Minibinder variants against iron-sulfur cluster assembly scaffold protein IscU 2

The target was iron-sulfur cluster assembly scaffold protein IscU 2 from Archaeoglobus fulgidus.

Target sequence: MYSDKVFDHFQNPRNVGKIEDADGVGTVGNPVCGDLMTIYIKVKDNRIEDIKFQTFGCAAAIATSSMATEMAKGKTIEEALKITRDAVAEALGGLPKQKMHCSNLAADALRRAIVDYFRKNGKIDKIKELGLEKELEKMEKGEMDDHGEYCEA

Starting binder sequence: SPEREMDEIIVRTLRRIYKRFYRENNIPEDIIKIMMERMLQAKTEKEMDKIRQKFYHEYKDLKQ

The two are predicted to dock like this:
């Protein structure tokens, strides 16, 4: 059963769309749930100036993307990186257990968008400083999927 | 029932969202037509989840 906040963000999602000249783009998929999530960011003065998402996912995936992008808008990169799957679910009033880890992908997509931004700007030292090296490795290997061990779809 | 009404809202909303997603991501119209036909048969969120799961794997194969 979805909360009222989940339904609000599902039916009236915030920040839906693409950014054609995005500074960073992050895509994550979950093959078990069949969810696909892309987040686009624009960065100015180390802040998320604009953020959009597109998803091919369930109601939970849409709602979490809506909430996560709202939480990230206007934040510094460092603040945005503190947005976790758990924090997004809590902000929505909880998620069904089976949706918590397989369909709650927006935080991961945001992390990939930020890594993409640093990589495109030659800021590999920032990727290392912020502990994002493993995510960069996954992206360089072309690993789009989350390997969602938590989804029971 | 409340459960059926909730599923109807979810399914109808997802159909609208997925149609927009397909067009914005340059999915060929003949594939969109097939997917919309599959979605017209779905009555529950679980049935929509299965349709999405199938497309995810079909889409991944097209990208390869």
């Amino acid at each position: 059963m979805y909360s009222d906040k989940v339904f609000d963000h599902f039916q009236n999602p915030r920040n839906v769309g693409k950014i054609e000249d995005a500074d960073g783009v992050g895509t994550v998929g979950n093959p078990v749930c069949g969810d696909l999530m892309t987040i686009y960011i624009k960065v100015k003065d180390n802040r998320i100036e604009d953020i959009k998402f597109q998803t091919f996912g369930c109601a939970a995936a849409i709602a979490t993307s809506s909430m996560a992008t709202e939480m990230a808008k206007g934040k510094t990169i460092e603040e945005a990186l503190k947005i976790t799957r758990d924090a997004v679910a809590e902000a929505l009033g909880g998620l069904p257990k089976q949706k918590m880890h397989c369909s709650n992908l927006a935080a991961d997509a945001l992390r990939r968008a930020i890594v993409d931004y640093f990589r495109k700007n030659g800021k590999i030292d920032k990727i290392k400083e912020l502990g994002l090296e493993k995510e960069l490795e996954k992206m360089e290997k072309g690993e789009m999927d989350d390997h969602g061990e938590y989804c029971e779809a | 029932s409340p459960e059926r009404e909730m599923d109807e809202i979810i399914v109808r909303t997802l159909r609208r969202i997925y149609k927009r997603f397909y067009r914005e991501n340059n999915i060929p119209e003949d594939i969109i037509k097939i997917m919309m036909e599959r979605m017209l048969q779905a009555k529950t969120e679980k049935e929509m989840d299965k349709i999405r799961q199938k497309f995810y794997h079909e889409y991944k194969d097209l990208k390869q």

All structures and changes in binding described here were predicted by computation, not measured.

The first candidate changed leucine 14 to alanine and glutamine 53 to asparagine, and its complex was predicted to be looser than that of the starting design, which remained the template for further mutations. Ala14 still touched the target's Phe10, while Asn53 traded contact with target Cys33 for a hydrogen bond to the Val32 backbone. Shortening both side chains may have thinned the packing.

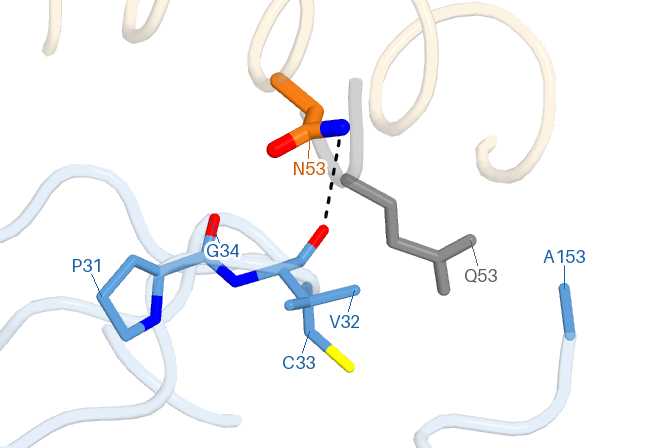
Glutamine 53 to asparagine, with the old side chain gray, the new one orange and target residues, including Val32 and Cys33, blue. In every panel, a dashed line is a polar contact in that particular model; only those that persist from model to model count as bonds in the text.

With phenylalanine 55 changed to isoleucine and lysine 60 to tyrosine, binding was expected to improve greatly. Ile55 stayed against the target's Phe56, which the binder's Met39 now reached too. Tyr60 gave up a salt bridge to target Asp145 and only grazed Leu36. A better fit around Phe56 may have outweighed the lost charge pair, though neither mutation was tested alone. This candidate became the template.

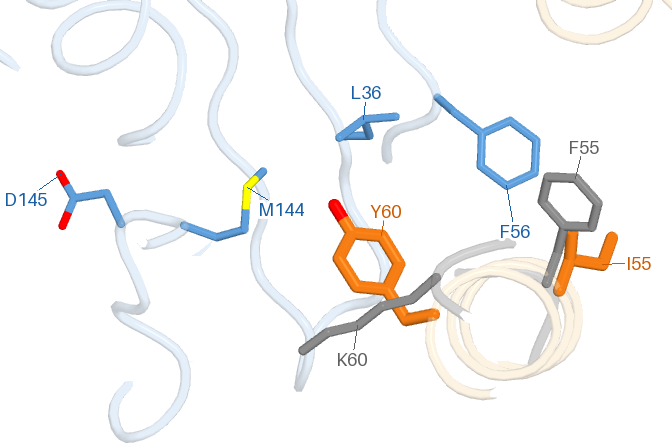
Phenylalanine 55 to isoleucine and lysine 60 to tyrosine, with target Leu36, Phe56 and Asp145.

Carrying isoleucine 17 to tyrosine and asparagine 25 to lysine, the binder formed a weaker modelled interaction than the template did. Tyr17 left the target's Phe10, kept Ile62, and reached Val16 and Thr55, hydrogen bonding to the latter's backbone. Lys25, like the asparagine, only skimmed the target. Elsewhere, binder Arg16 and Glu24 lost hydrogen bonds, which may have outweighed the tyrosine's gains.

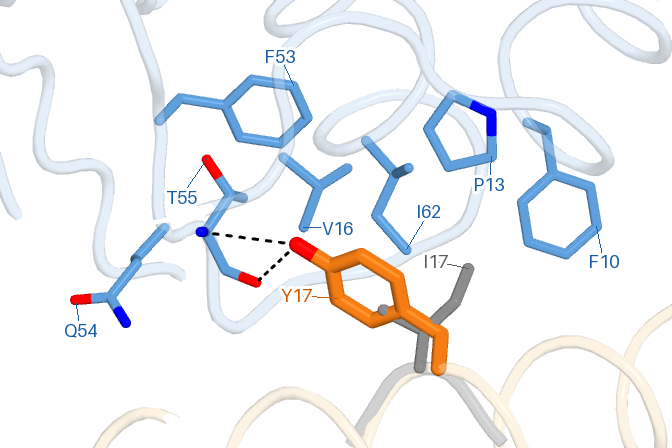
Isoleucine 17 to tyrosine, among target Phe10, Val16, Thr55 and Ile62.

Against the template, glutamate 45 to tyrosine lowered predicted affinity sharply. The glutamate, in the third helix, had hydrogen bonded to the target's Tyr2 and formed a salt bridge with Lys99. The tyrosine instead bonded to the backbone of target Ala59 and Ala153, and binder Ile10 and Ile17 lost some packing. The bulky ring may have disturbed how the binder sat.

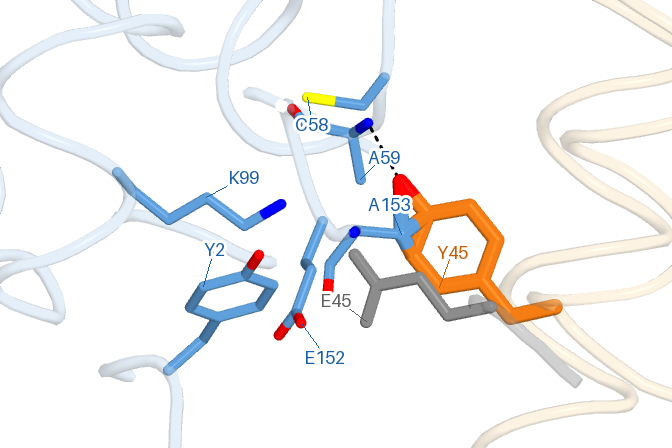
Glutamate 45 to tyrosine, with target Tyr2, Ala59, Lys99 and Ala153.

The next candidate combined glutamate 45 to methionine, isoleucine 55 to leucine and histidine 57 to valine, and its computed affinity held steady. Met45 had no lasting contact, Leu55 stayed on the target's Phe56, and Val57 exchanged the histidine's contacts with target Pro31 for packing against Val32. Unless the other mutations compensated, the glutamate's contacts were dispensable, suggesting that tyrosine's trouble there had been more than lost charge. The template was kept.

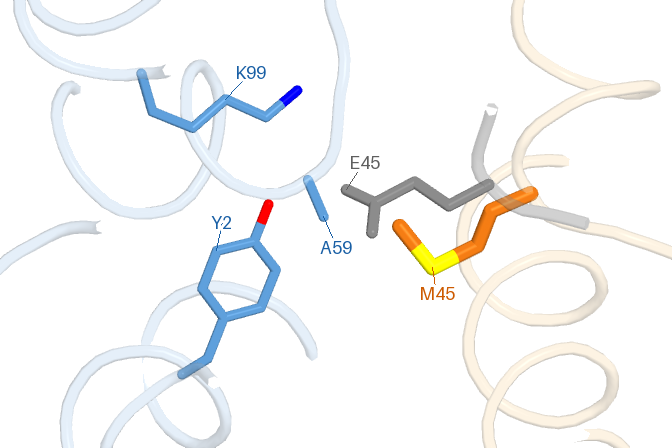
Glutamate 45 to methionine, near target Tyr2, Ala59 and Lys99.

When asparagine 25 to lysine was introduced alone, predicted binding declined steeply. Both side chains merely brushed the target near Gln54, so their own contacts explained little. However, the binder's Phe21, a helical turn away, lost its hold on target Gln54 and Phe56, pointing to a possible indirect cost.

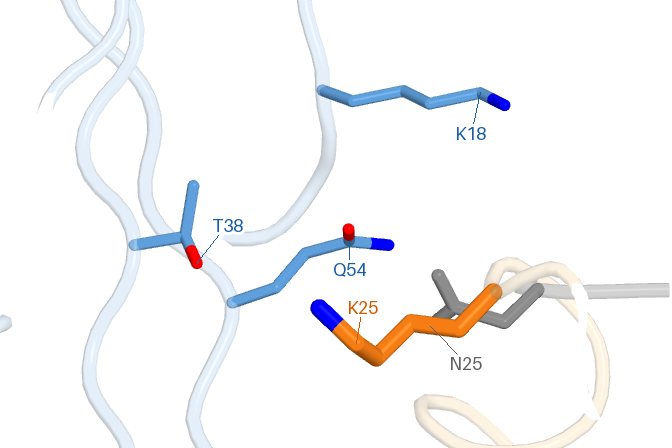
Asparagine 25 to lysine, near target Lys18, Thr38 and Gln54.

The complex bearing arginine 16 to tyrosine was predicted to be much looser than the template's. From the first helix, the arginine had donated a hydrogen bond to the backbone of target Gln11, whereas the tyrosine found no stable partner. Binder Ile10 also parted from target Phe10. A long, flexible donor probably suited this spot better than a rigid ring.

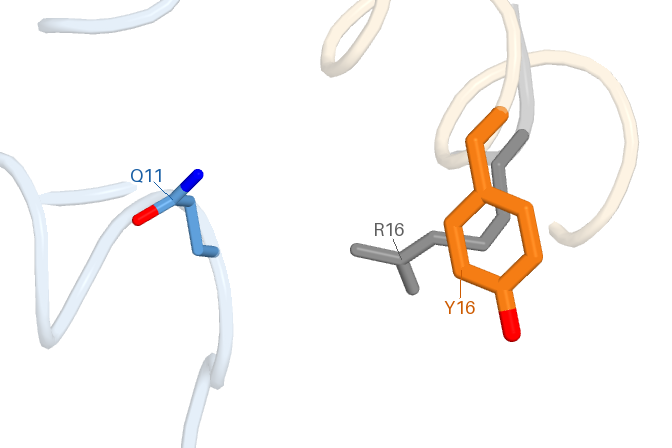
Arginine 16 to tyrosine, beside target Gln11.

With aspartate 49 changed to glutamate and tyrosine 60 to methionine, binding was expected to weaken. Glu49 preserved the salt bridge to the target's Lys99, and Met60 kept a glancing contact with Leu36. The cost may have lain elsewhere, since binder Met39 and Ile55 both came away from target Phe56.

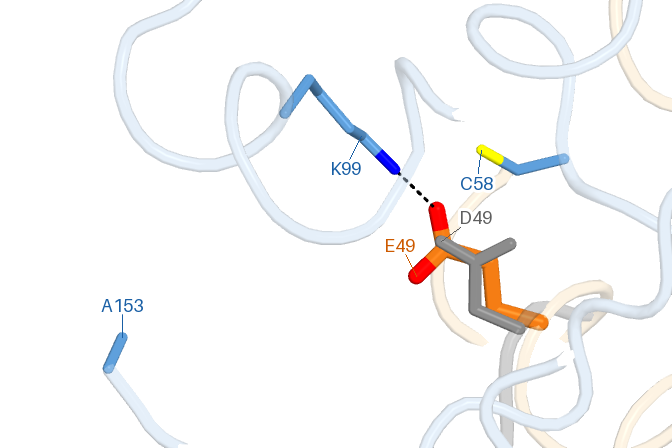
Aspartate 49 to glutamate, with target Cys58, Lys99 and Ala153.

Carrying asparagine 25 to lysine and tyrosine 56 to phenylalanine, the binder made a far weaker modelled interaction than the template. The new phenylalanine retained the tyrosine's contacts with target Pro31, Gly34, Asp35 and Leu36 and added others, while Lys25 remained peripheral. Since the lysine alone had already been costly, the result said little about the need for the tyrosine's hydroxyl.

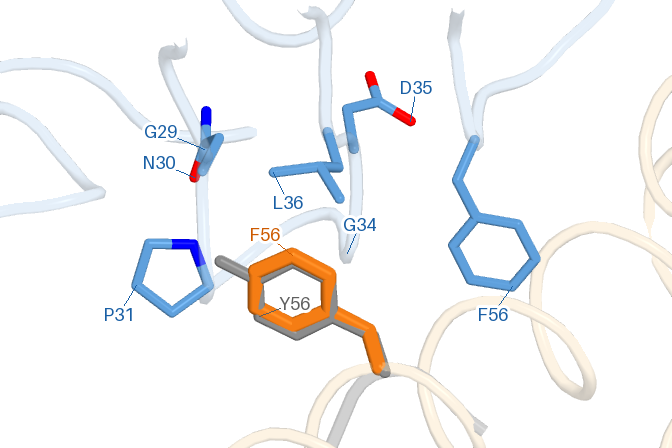
Tyrosine 56 to phenylalanine, with target Pro31, Gly34, Asp35 and Leu36.

Relative to the template, lysine 19 to leucine, tyrosine 22 to phenylalanine and lysine 50 to arginine together left predicted affinity about level. Positions 19 and 50 had no persistent contact before or after. Phe22 settled more fully against the target's Phe56 than the tyrosine had, but binder Arg16, Arg20 and Phe21 lost contacts, perhaps cancelling the gain. The candidate was not carried forward.

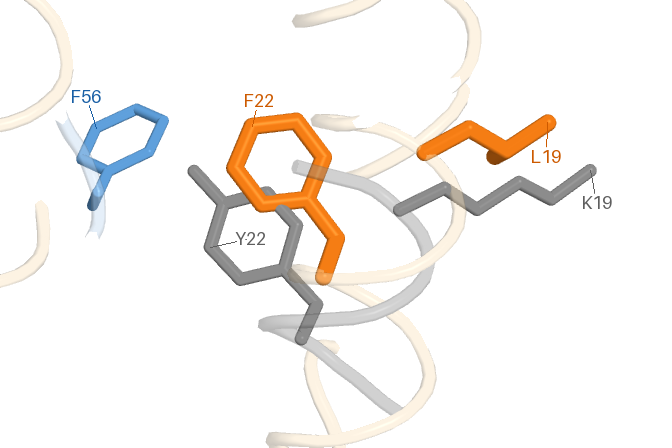
Tyrosine 22 to phenylalanine and lysine 19 to leucine, with target Phe56.

The binder was next modified by tyrosine 18 to glutamine and arginine 52 to tyrosine, and its computed affinity fell sharply. Gln18 kept the hydrogen bond to the backbone of target Gly57 but no longer packed there. Tyr52 still lay against the target's Phe56 and Gly57, yet lacked the arginine's salt bridge to Asp35 and hydrogen bonds to the Cys33 and Gly34 backbone. Losing that polar network was a plausible cause, though the mutations were not separated.

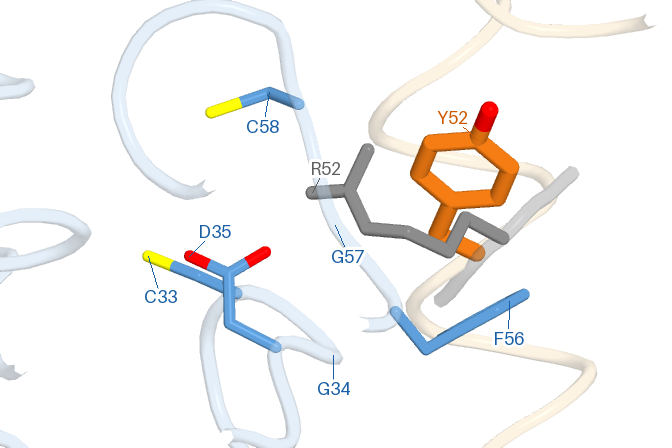
Arginine 52 to tyrosine, with target Cys33, Gly34, Asp35 and Phe56.

When arginine 16 to serine and asparagine 25 to tyrosine entered the template, predicted binding declined. Ser16, presumably too short, lost the hydrogen bond to target Gln11. Tyr25 found new packing against the target's Val16, Phe53 and Thr55, but binder Tyr18 ceased to rest on target Phe56 and Gly57. The added contact apparently did not repay those losses.

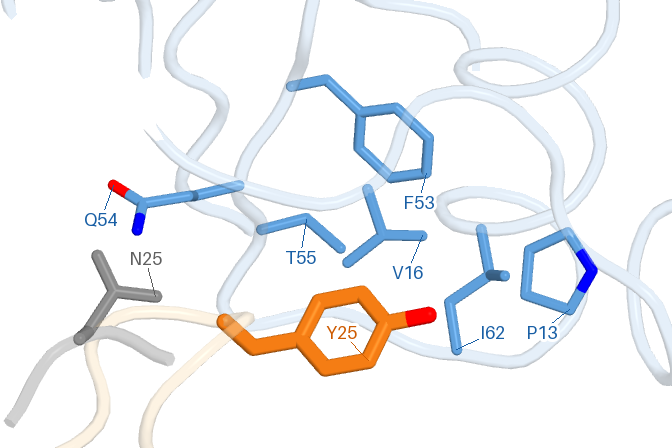
Asparagine 25 to tyrosine, near target Val16, Phe53 and Thr55, with the old binder laid onto the new pose.

A candidate with isoleucine 10 to leucine, arginine 16 to asparagine and tyrosine 18 to isoleucine gave a much looser predicted complex. Leu10 kept the target's Phe7 but lost Tyr2 and Phe10, and Asn16 made no bond to Gln11. Ile18 left target Phe56 and Gly57 for Phe10. The binder shifted as a whole, probably because several supports of the first helix changed at once.

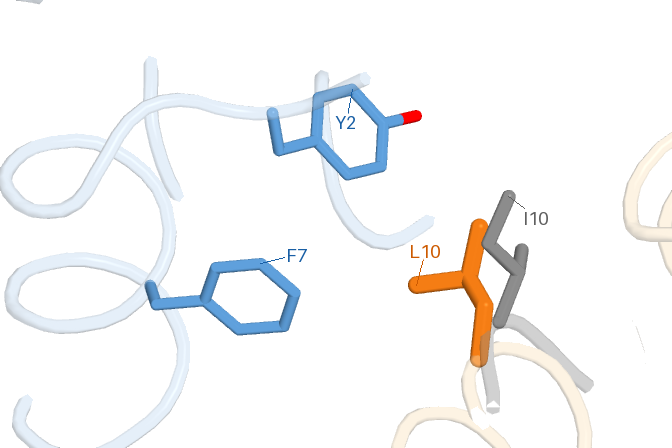
Isoleucine 10 to leucine, near target Tyr2 and Phe7, with the old binder overlaid on the new pose.

With only tyrosine 18 changed to serine, binding was expected to weaken greatly. Ser18 still touched the target's Phe56 but lost both the packing and the backbone hydrogen bond at Gly57. A hydroxyl alone seemed insufficient: the ring probably supplied both reach and a flat face to lay against the glycine.

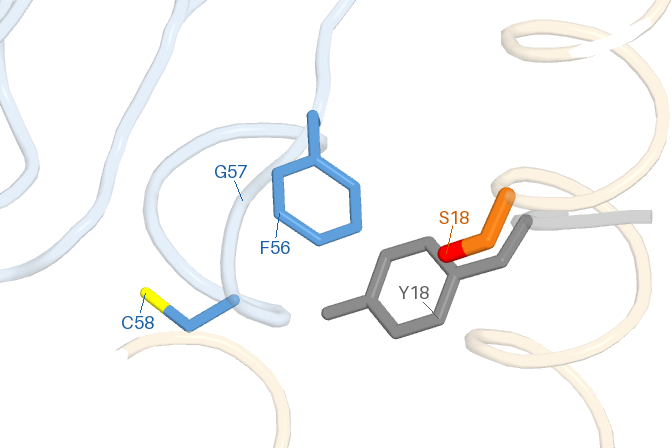
Tyrosine 18 to serine, with target Phe56, Gly57 and Cys58.

Carrying arginine 52 to phenylalanine alone, the binder formed a far weaker modelled interaction than the template. The ring preserved packing against target Phe56, Gly57 and Cys58, but could neither pair with Asp35 nor hydrogen bond to the Cys33 and Gly34 backbone. This was the clearest sign that the site favored arginine's charged, hydrogen-donating tip over bulk alone.

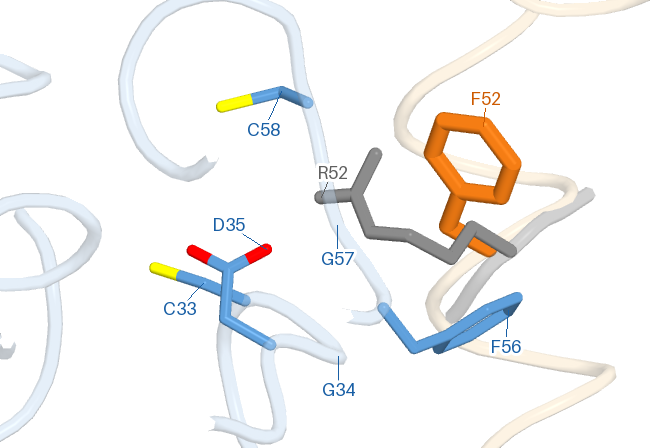
Arginine 52 to phenylalanine, with target Cys33, Gly34, Asp35 and Cys58.

Compared with the template, leucine 14 to phenylalanine with tyrosine 56 to alanine lowered predicted affinity. Phe14 kept the target's Phe10 and added Cys58 and Ala59. Ala56 retained only target Gly34, losing Pro31, Asp35 and Leu36. Uncovering that surface may have cost more than Phe14 gained, although binder Ile17 also lost its packing against target Phe10 and Ile62.

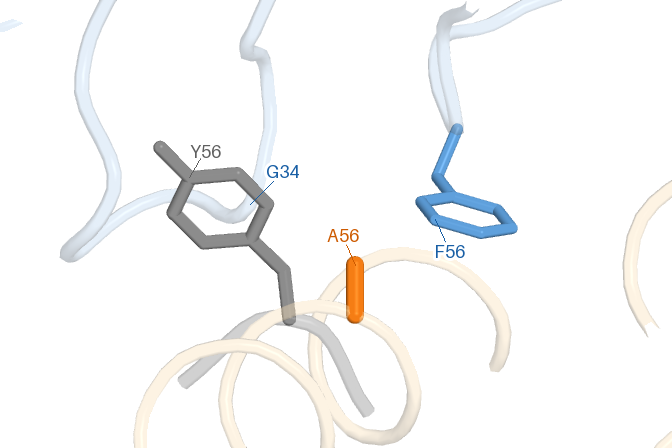
Tyrosine 56 to alanine, near target Gly34 and Phe56, with the old binder laid onto the new pose.

Another candidate combined isoleucine 17 to tyrosine, tyrosine 22 to phenylalanine and asparagine 25 to lysine, and its computed affinity rose, making it the template. Tyr17 again hydrogen bonded to the backbone of target Thr55, Phe22 pressed against target Phe56, and Lys25 only brushed Gln54. Phe22 was the sole difference from the earlier, weaker candidate with Tyr17 and Lys25, so it helped in this setting, perhaps through closer aromatic packing. It had brought no net gain alongside Leu19 and Arg50, so its value may have depended on its neighbors.

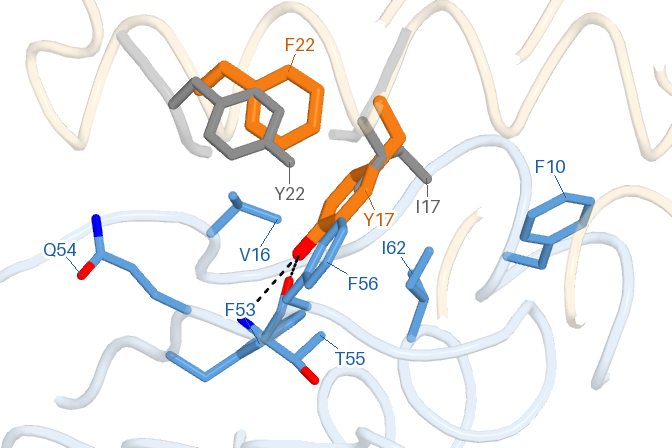
Isoleucine 17 to tyrosine and tyrosine 22 to phenylalanine, with target Val16, Thr55, Phe56 and Ile62.

When lysine 63 to leucine was introduced into this new template, predicted binding improved. The lysine, near the end of the third helix, had made no steady contact, whereas the leucine joined the side chains around the target's Phe56, probably burying more of that ring. Binder Arg52 also regained its hydrogen bond to the target's Cys33 backbone, lost in the previous step. The mutation was carried forward.

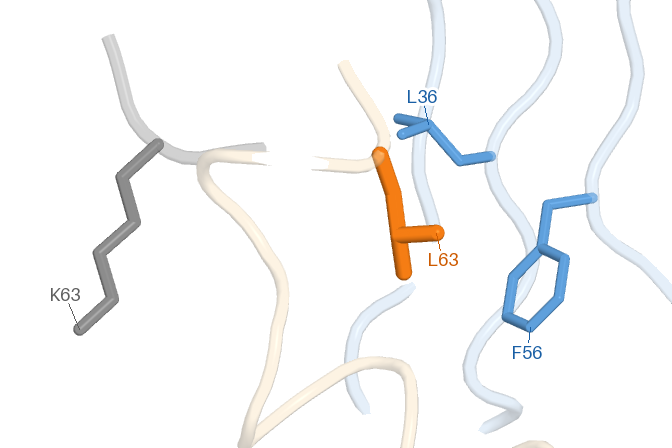
Lysine 63 to leucine, near target Leu36 and Phe56, with the old binder overlaid on the new pose.

The complex bearing tyrosine 17 to threonine, phenylalanine 21 to threonine and arginine 52 to glutamine was predicted to be far looser than the template's. Thr17 kept target Ile62 but lost Thr55, and Thr21 scarcely reached the strand that the phenylalanine had covered. Gln52 still bonded to the target's Gly34 backbone but lost Cys33 and the Asp35 salt bridge. Reduced packing and lost charge could both have contributed.

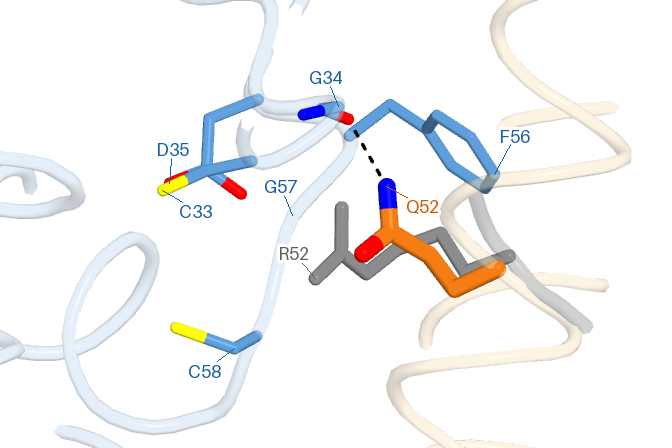
Arginine 52 to glutamine, with target Cys33, Gly34 and Asp35.

The best design overall was the template carrying Leu63, predicted to bind far better than the start. It differed from the start by isoleucine 17 to tyrosine, tyrosine 22 to phenylalanine, asparagine 25 to lysine, phenylalanine 55 to isoleucine, lysine 60 to tyrosine and lysine 63 to leucine, and its interface was modelled with confidence.

Final binder sequence: SPEREMDEIIVRTLRRYYKRFFREKNIPEDIIKIMMERMLQAKTEKEMDKIRQKIYHEYYDLLQ

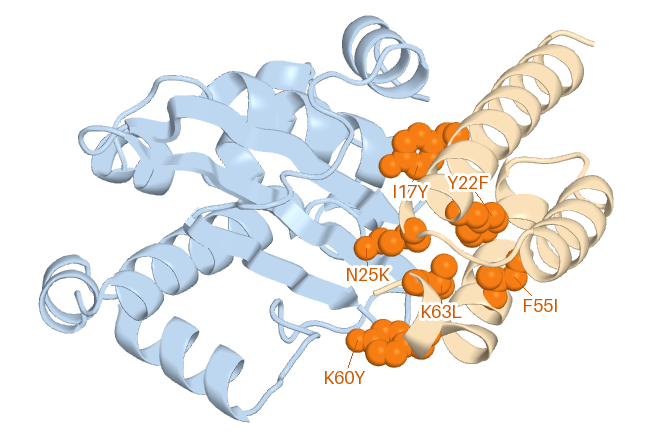
The whole final complex, with the target pale blue, the binder pale orange and side chains that differ from the start as orange spheres.

Taken together, the predictions favored a binder that surrounded the target's Phe56 with aromatic and aliphatic side chains, here Tyr18, Phe21, Phe22, Met39, Ile55 and Leu63. Every predicted improvement added contact with that ring. They also favored arginine at binder position 52, to engage target Asp35 and the adjoining backbone, and tyrosine at 18, to cover and hydrogen bond to target Gly57. With less direct evidence, they favored an aromatic ring at binder position 56 over target Pro31 and Leu36, hydrophobic residues at 10 and 14 against target Phe10, and aspartate at 49 opposite target Lys99.

The predictions disfavored neutral replacements for the binder's Arg52, smaller residues at 18, and tyrosine at 45. Every candidate that replaced Arg16 also fared worse, although its hydrogen bond was absent from the final model. Lys25 was favored only in company with both Tyr17 and Phe22, which argued for keeping those three as a set.